# A Nanobody Against an Enterococcus WxL Domain Protein

The nanobody covers a patch of strands and loops on a WxL domain-containing protein from Enterococcus, where hydrophobic side chains lie beside polar and charged ones. All structures and binding outcomes here are predictions from modeled complexes, not measurements.

Target sequence: MKLTHKLCGAALVAVAGVALAAPNTTKADTMNGKGHIGFTESTGIQTMTDNSTSKDSSGDTGTGSEITSNSTLTITDPGEFGIISVSPLEFKTHSVLSASQETFTADLYDNGGNKMANFVTYTDKRAENVRATHKLSAKLIQQFQTTSGTQLNGAKITYNNVWVNDYANAVQPSSILNNVTVELNQPSVFINNTKGTTNAGYGQHDVKFGETAGSANADKSVTLDIPKAQNPSVIAGDYNGVVEWTLSETL

Starting nanobody: QVQLVESGGGLVQPGGSLRLSCAASGFTDSVLVTGWFRQDPGKEREFVAALFEIFGSTAYADSVKGRFTISRDNAKNTLYLQMNNPKPEDTAVYYCARGSDLPGWTKAEYYDYWGQGTQVTVSS

The two are predicted to dock like this:
């Protein structure tokens, strides 16, 4: 009968070898945004790789909705603090002959047929004294590269016409930065919410790149710069980059 | 007079299909999320599916993923829940809901407007 406790209180003591997690003294939430640019061989074929319709005999210009970005969007529920969603950036497909062009613009995000500005949506519903240390930043953590590892050396993304659209009961963050360049392993700040007006930075926010619907600026507000000196001969392929967005409470 | 009205509930066999509808009227405010919840008597409302109006994307509870599909007909201002391959545990009163805030979309307390509900019964 006493051999039945050979199932070992010592094993239970080993379970009590509890590795206590270090306390989190700094809150941060991250979400990755994808970026894409394609290059194709120019062999005398005119391709409409952006899904623009060719003119047809009906005279219709094909102005219907066009899906040029990933319609499958990651949406996360971070509770009262964190990043909800980041639009993917689509810089479209170009001829390798156009690679002497150094600057490319991101397409608008396609919301089920409604073109809109690219965005980062986040929330902070914490108490004012805690929320006064929130910061939204971004860093390119994967250079634009093919699956074989061919990179667009020194490529960087610049975000222009940055503004914040607030939802119901939200209050504008105290500092919003514009003309922000994001490059490999270099964090750049977009929002720096500190003590300011009452309740500054409370609620849900869309950080948008360009003006609201109907603005011509939105289609020119996110650019990919590919330095020619570092990329003298761009090889055909699909190049994918990853931007890590971070909402943190540290300064 | 804002209103959400569910319809299409009833009896369905396991492995069959049923389509729920939610007609919306009287709304003038922006909508961020519309969703389906379900409830057994005496229990909390359980999240089923959401459509994020501002993003054009959807989310599902794990228990219904791959079997249920949320969709919208913008011309009719109507939200749908297509219930394929229903199981006895899907038996509940189904509610549509509308919210103006994204964080907490799996929790009923963050939705501002509710329909009256429609009964779905799955039996062998």
């Amino acid at each position: 009968m006493k051999l039945t406790h050979k199932l070992c209180g010592a094993a239970l003591v080993a379970v009590a070898g509890v590795a206590l997690a270090a306390p989190n003294t700094t809150k941060a939430d991250t979400m990755n945004g994808k970026g894409h640019i394609g290059f194709t061989e120019s062999t005398g074929i005119q391709t409409m790789t952006d899904n623009s319709t060719s003119k047809d005999s009906s005279g219709d210009t094909g102005t219907g909705s066009e899906i040029t970005s990933n319609s499958t969007l990651t949406i996360t529920d971070p509770g009262e603090f964190g990043i909800i969603s980041v639009s993917p950036l689509e810089f479209k497909t170009h001829s390798v002959l156009s690679a002497s062009q150094e600057t490319f613009t991101a397409d608008l995000y396609d919301n089920g047929g409604n073109k809109m500005a690219n965005f980062v949506t986040y929330t902070d519903k914490r108490a004012e004294n805690v929320r006064a240390t929130h910061k939204l930043s971004a860093k390119l953590i994967q250079q634009f590269q093919t699956t074989s590892g061919t990179q667009l050396n020194g490529a960087k993304i610049t975000y222009n016409n940055v503004w914040v659209n607030d939802y119901a009961n939200a209050v504008q963050p105290s500092s919003i930065l514009n003309n922000v360049t994001v490059e490999l392993n270099q964090p750049s700040v977009f929002i720096n919410n500190t003590k300011g007006t009452t309740n500054a930075g409370y609620g849900q926010h869309d950080v948008k790149f360009g003006e609201t619907a109907g603005s011509a600026n939105a289609d020119k507000s996110v650019t990919l710069d590919i330095p020619k000196a570092q990329n003298p001969s761009v090889i055909a392929g699909d190049y994918n980059g990853v931007v890590e967005w971070t909402l943190s409470e540290t300064l | 007079q804002v209103q959400l009205v569910e319809s299409g509930g009833g009896l369905v066999q396991p492995g069959g299909s049923l389509r729920l509808s939610c007609a919306a009227s009287g709304f003038t405010d922006s909508v961020l999320v519309t969703g389906w919840f379900r409830q057994d008597p005496g229990k909390e409302r359980e999240f089923v599916a959401a459509l994020f109006e501002i993003f054009g994307s959807t989310a599902y509870a794990d228990s219904v993923k791959g079997r249920f599909t949320i969709s919208r007909d913008n011309a009719k201002n109507t939200l749908y829940l297509q219930m394929n391959n229903p199981k006895p545990e899907d038996t509940a009163v189904y509610y549509c809901a509308r919210g103006s805030d994204l964080p907490g979309w799996t929790k009923a307390e963050y939705y501002d407007y509710w329909g009256q509900g429609t009964q779905v019964t799955v039996s062998s």

Numbering runs sequentially along each chain, not by an antibody scheme. The binder's CDR2 covers target Leu73 and Ile75, CDR3 reaches target Asp77, Ile84 and Lys125, and CDR1 meets target Tyr167. Each variant is made from, and compared with, the best design so far, called the working design.

## 1. p.Phe52Tyr and p.Gly56Asp

Binder Phe52 packs against target Ile75, and the Gly56 backbone hydrogen-bonds to target Asn111. With both substitutions in place, the binder is predicted to bind more loosely. No reliable pose emerges. Both add polar groups at the interface, but their effects cannot be separated.

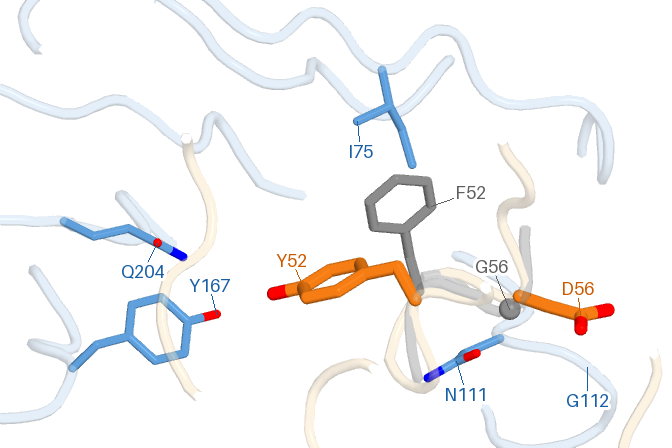
p.Phe52Tyr and p.Gly56Asp laid onto the earlier pose near target Ile75 and Asn111, with old side chains gray, new ones orange and target residues blue. These views use one predicted model apiece and draw its polar contacts as dashes; only those that persist from model to model count as bonds in the text.

## 2. p.Glu53Gln and p.Gly56Asp

Binder Glu53 and Gly56 both make backbone hydrogen bonds to target Asn111. What this pair does is reduce predicted binding. The binder's placement is again uncertain. Asp56, common to both variants so far, may crowd the loop, though it is never tested alone.

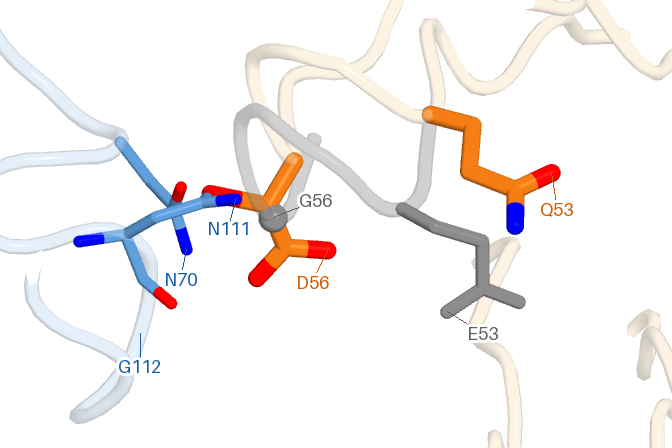
p.Glu53Gln and p.Gly56Asp near target Asn70, Asn111 and Gly112.

## 3. p.Ile54Ser and p.Pro103Ala

Binder Ile54 rests on target Tyr167, and Pro103 on target Ile84 and Thr123. The change greatly helps predicted binding, and this becomes the working design.

The Ser54 backbone hydrogen-bonds to target Asn111, while Ala103 keeps Thr123 and gains a backbone bond to target Gln204. Binder Trp105 adds hydrogen bonds to target Thr76 and Asp77, and Thr106 adds one to Asp77. Removing the proline ring may let CDR3 settle, although Ser54 could also contribute.

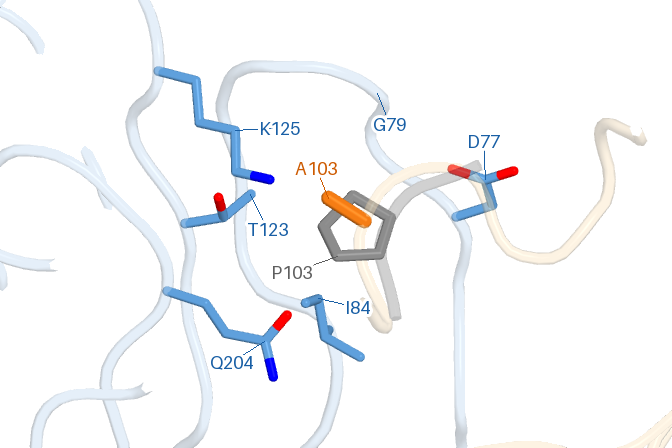
p.Pro103Ala near target Ile84, Thr123 and Gln204.

## 4. p.Glu53Asp and p.Asp112Glu

Binder Glu53 now only grazes target Asn111, and binder Asp112 has no lasting contact. Predicted binding is about equal to that of the working design, which is retained. Asp53 remains marginal and Glu112 stays clear of the target, so these charge-preserving swaps probably disturb little.

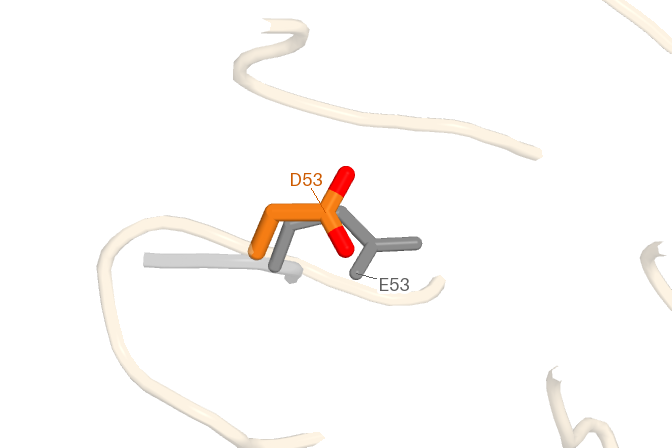
p.Glu53Asp, with no target residue close enough to draw.

## 5. p.Phe52Tyr and p.Ser57Thr

Binder Phe52 lies against target Ile75, and Ser57 against target Leu73. Once these substitutions are made, the binder is expected to bind far more loosely, and it is not carried forward. The model cannot place it reliably. A hydroxyl beside Ile75 could be costly to bury, which fits variant 1, but the extra methyl of Thr57 might also interfere.

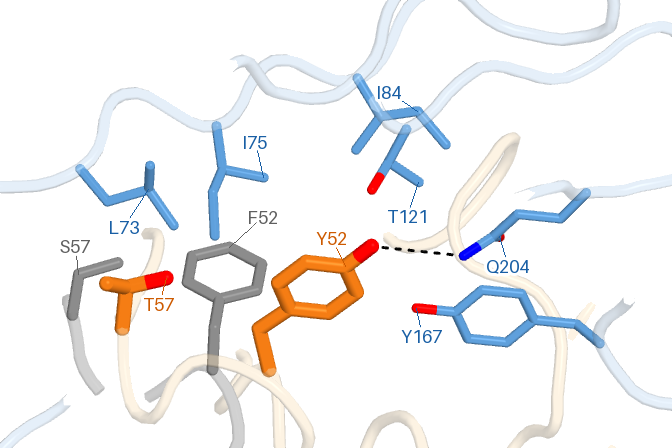
p.Phe52Tyr and p.Ser57Thr near target Leu73 and Ile75.

## 6. p.Gly56Val and p.Thr106Tyr

Binder Gly56 brushes target Asn111, while Thr106 packs against target Asp77 and hydrogen-bonds to it through backbone and side chain. The effect is a sharp reduction in predicted binding, so the working design stands. No dependable pose is found. Both new residues are bulkier, and either may fit poorly.

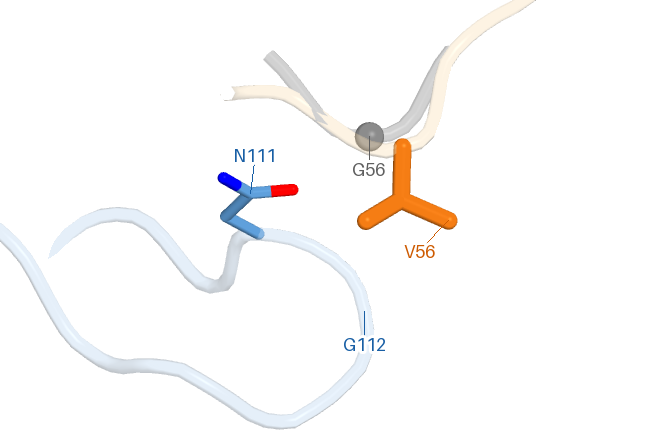
p.Gly56Val laid onto the earlier pose near target Asn111 and Gly112.

## 7. p.Ala103Gly

Binder Ala103 touches target Thr123, and its backbone bonds to target Gln204. The change helps predicted binding and enters the working design.

Gly103 exchanges those contacts for a backbone hydrogen bond to target Lys125. This lone substitution shows that the position needs no side chain. Together with variant 3, it suggests that backbone freedom matters more here than packing.

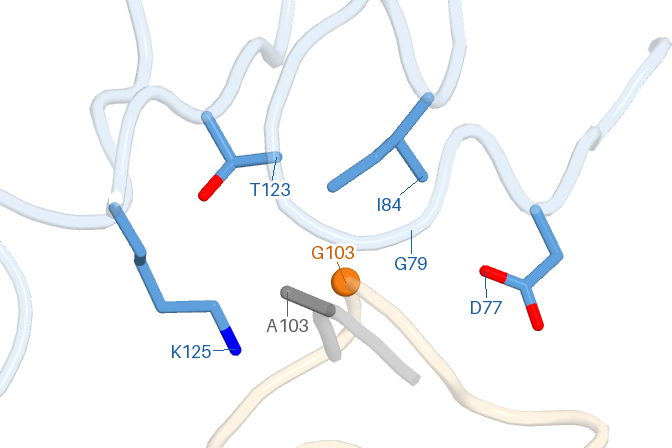
p.Ala103Gly near target Thr123 and Lys125.

## 8. p.Leu51Ile and p.Thr106Ile

Binder Leu51 makes no persistent contact, whereas Thr106 grips target Asp77. Predicted binding is far weaker than that of the working design, which stays. The pose is unresolved. Isoleucine keeps threonine's branching but lacks the hydroxyl that suits a carboxylate, a plausible cost, though Ile51 may share the blame.

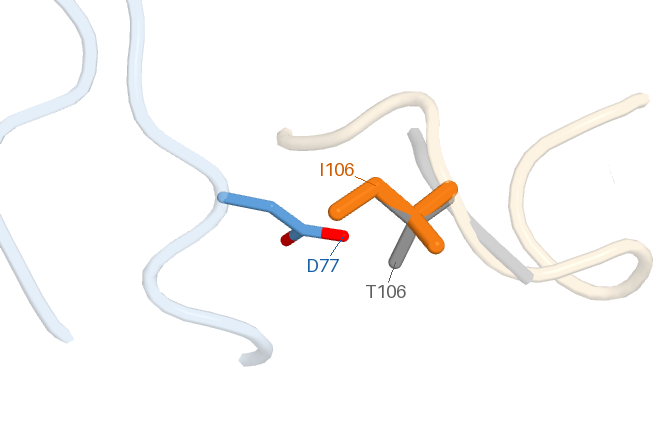
p.Thr106Ile laid onto the earlier pose beside target Asp77.

## 9. p.Thr58Gln and p.Thr106His

Binder Thr58 has no stable target partner, and Thr106 bonds twice to target Asp77. With these substitutions, the modeled binder holds the target far more loosely and is set aside.

The pose shifts, and Gln58 still finds no partner. His106 keeps the packing and backbone bond to Asp77 but loses the side-chain bond. That loss may outweigh new contacts from binder Gly56 to target Asn111 and from Leu102 to target Tyr167.

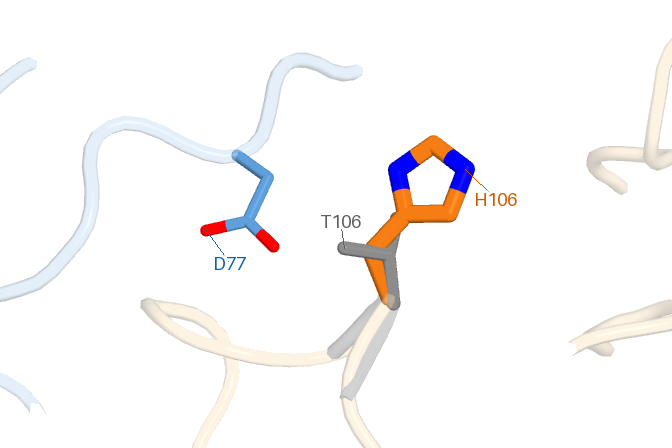
p.Thr106His beside target Asp77, with the old binder laid onto the new pose.

## 10. p.Gly99Asn

Binder Gly99, at the base of CDR3, makes no sustained contact with the target. What this substitution does is greatly reduce predicted binding, and glycine is kept. No convincing pose remains. Contacts do not explain the result; the loop's shape may depend on glycine here.

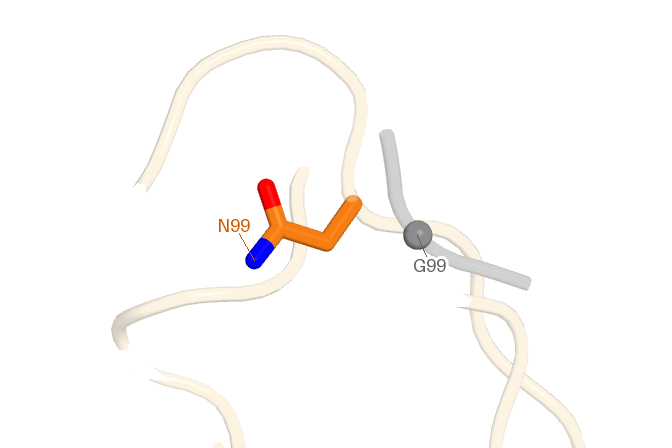
p.Gly99Asn, with no target residue near enough to show.

## 11. p.Leu51Tyr and p.Thr106Pro

Binder Leu51 lacks a regular target contact, while Thr106 engages target Asp77. The change badly hurts predicted binding and is dropped. The complex has no trustworthy pose. Proline has neither a hydroxyl nor a backbone NH to offer Asp77, and Tyr51 might separately disturb the binder's fold.

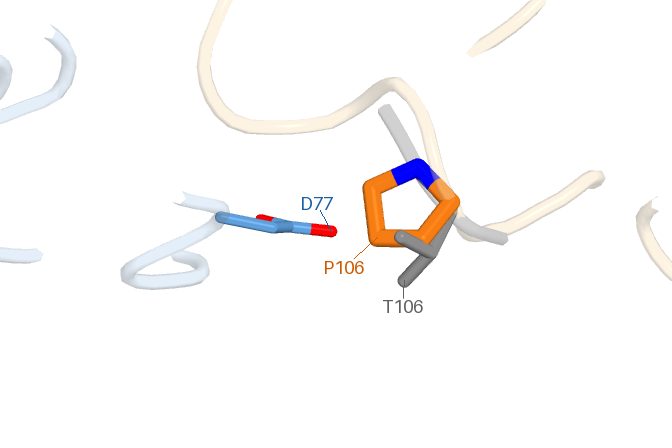
p.Thr106Pro laid onto the earlier pose beside target Asp77.

## 12. p.Phe55Leu and p.Asp101Thr

Binder Phe55 packs against target Leu73, Ile75, Ser85, Phe119 and Thr121, with a backbone bond to target Tyr109. Binder Asp101 forms a salt bridge with target Lys125. Computed binding falls far below that of the working design, which is unchanged. The model settles on no clear pose. Leucine may underfill the hydrophobic patch, and threonine cannot form the salt bridge; either could be responsible.

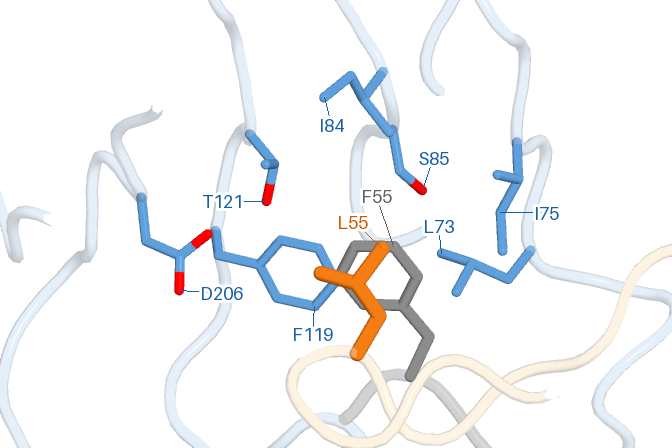
p.Phe55Leu among target Leu73, Ile75, Ser85, Phe119 and Thr121.

## 13. p.Ser54Val and p.Gly104Gln

The backbones of binder Ser54 and Gly104 hydrogen-bond to target Asn111 and Asp77, respectively. Once both are replaced, the binder is predicted to bind more tightly, and this becomes the working design.

In a shifted pose, Val54 and Leu102 pack against target Tyr167, and Gln104 against target Gly79. Binder Ser100 gains a backbone bond to target Gln204, and Gly103 pairs backbone to backbone with Gly79. Valine suits an aromatic neighbor, but Ile54 also touched Tyr167, so the gain may reflect the overall reseating. Neither substitution can be credited alone.

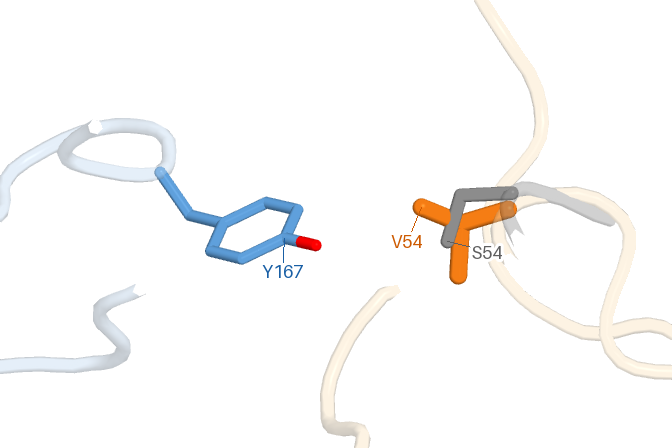
p.Ser54Val beside target Tyr167, with the old binder laid onto the new pose.

## 14. p.Asp101Gln and p.Trp105Tyr

Binder Asp101 pairs with target Lys125. Binder Trp105 lies across target Ile75, Thr76 and Asp77, hydrogen-bonding to the Thr76 backbone and, through its own backbone, to Asp77. The effect is a steep drop in predicted binding, so the working design stands. No credible pose is obtained. As in variant 12, the negative charge is gone, and tyrosine may also fail to reproduce the indole's fit.

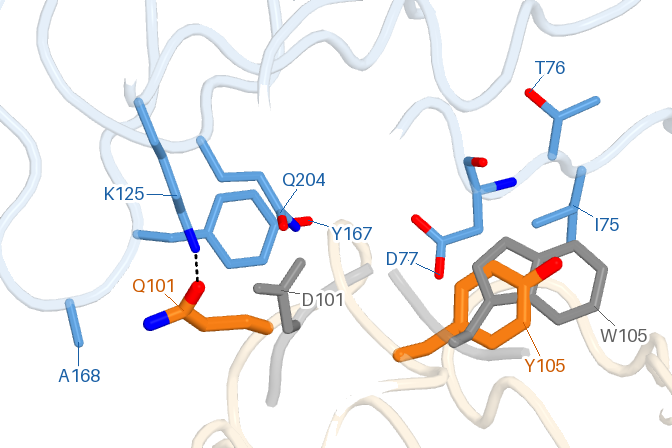
p.Asp101Gln and p.Trp105Tyr near target Ile75, Thr76, Asp77 and Lys125.

## What the target favors

The best design is variant 13, carrying p.Ile54Val, p.Pro103Gly and p.Gly104Gln relative to the start. Its modeled interface is confident and its predicted binding far better than the starting nanobody's.

Final nanobody: QVQLVESGGGLVQPGGSLRLSCAASGFTDSVLVTGWFRQDPGKEREFVAALFEVFGSTAYADSVKGRFTISRDNAKNTLYLQMNNPKPEDTAVYYCARGSDLGQWTKAEYYDYWGQGTQVTVSS

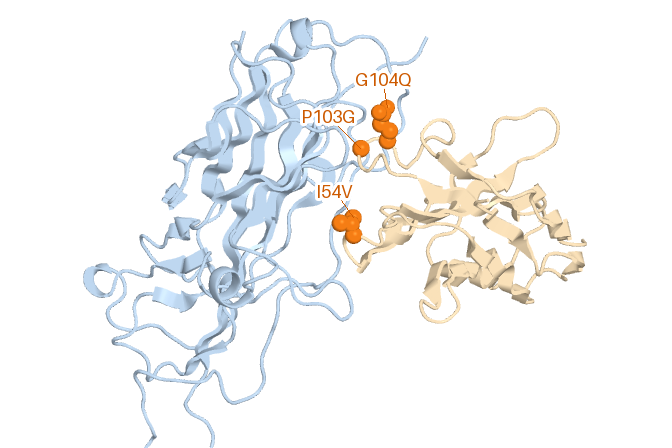
The final complex, with the target pale blue, the binder pale orange and side chains that differ from the start as orange spheres.

The predictions favor nonpolar aromatic rings at binder positions 52 and 55 over the patch around target Ile75, with aliphatic Leu32, Val54 and Leu102 against target Tyr167. They favor an acid at binder position 101 for target Lys125 and flexible glycine at 103, with Gln104 beside target Gly79. The target loop bearing Asp77 is served by the indole of Trp105, the small hydroxyl side chain of Thr106 and a salt bridge from Lys107.

The predictions argue against asparagine in place of binder Gly99. They also discourage side chains at 56, tyrosine at 52, smaller residues at 55 or 105, neutralizing Asp101 and replacing Thr106, although these cautions all rest on paired substitutions.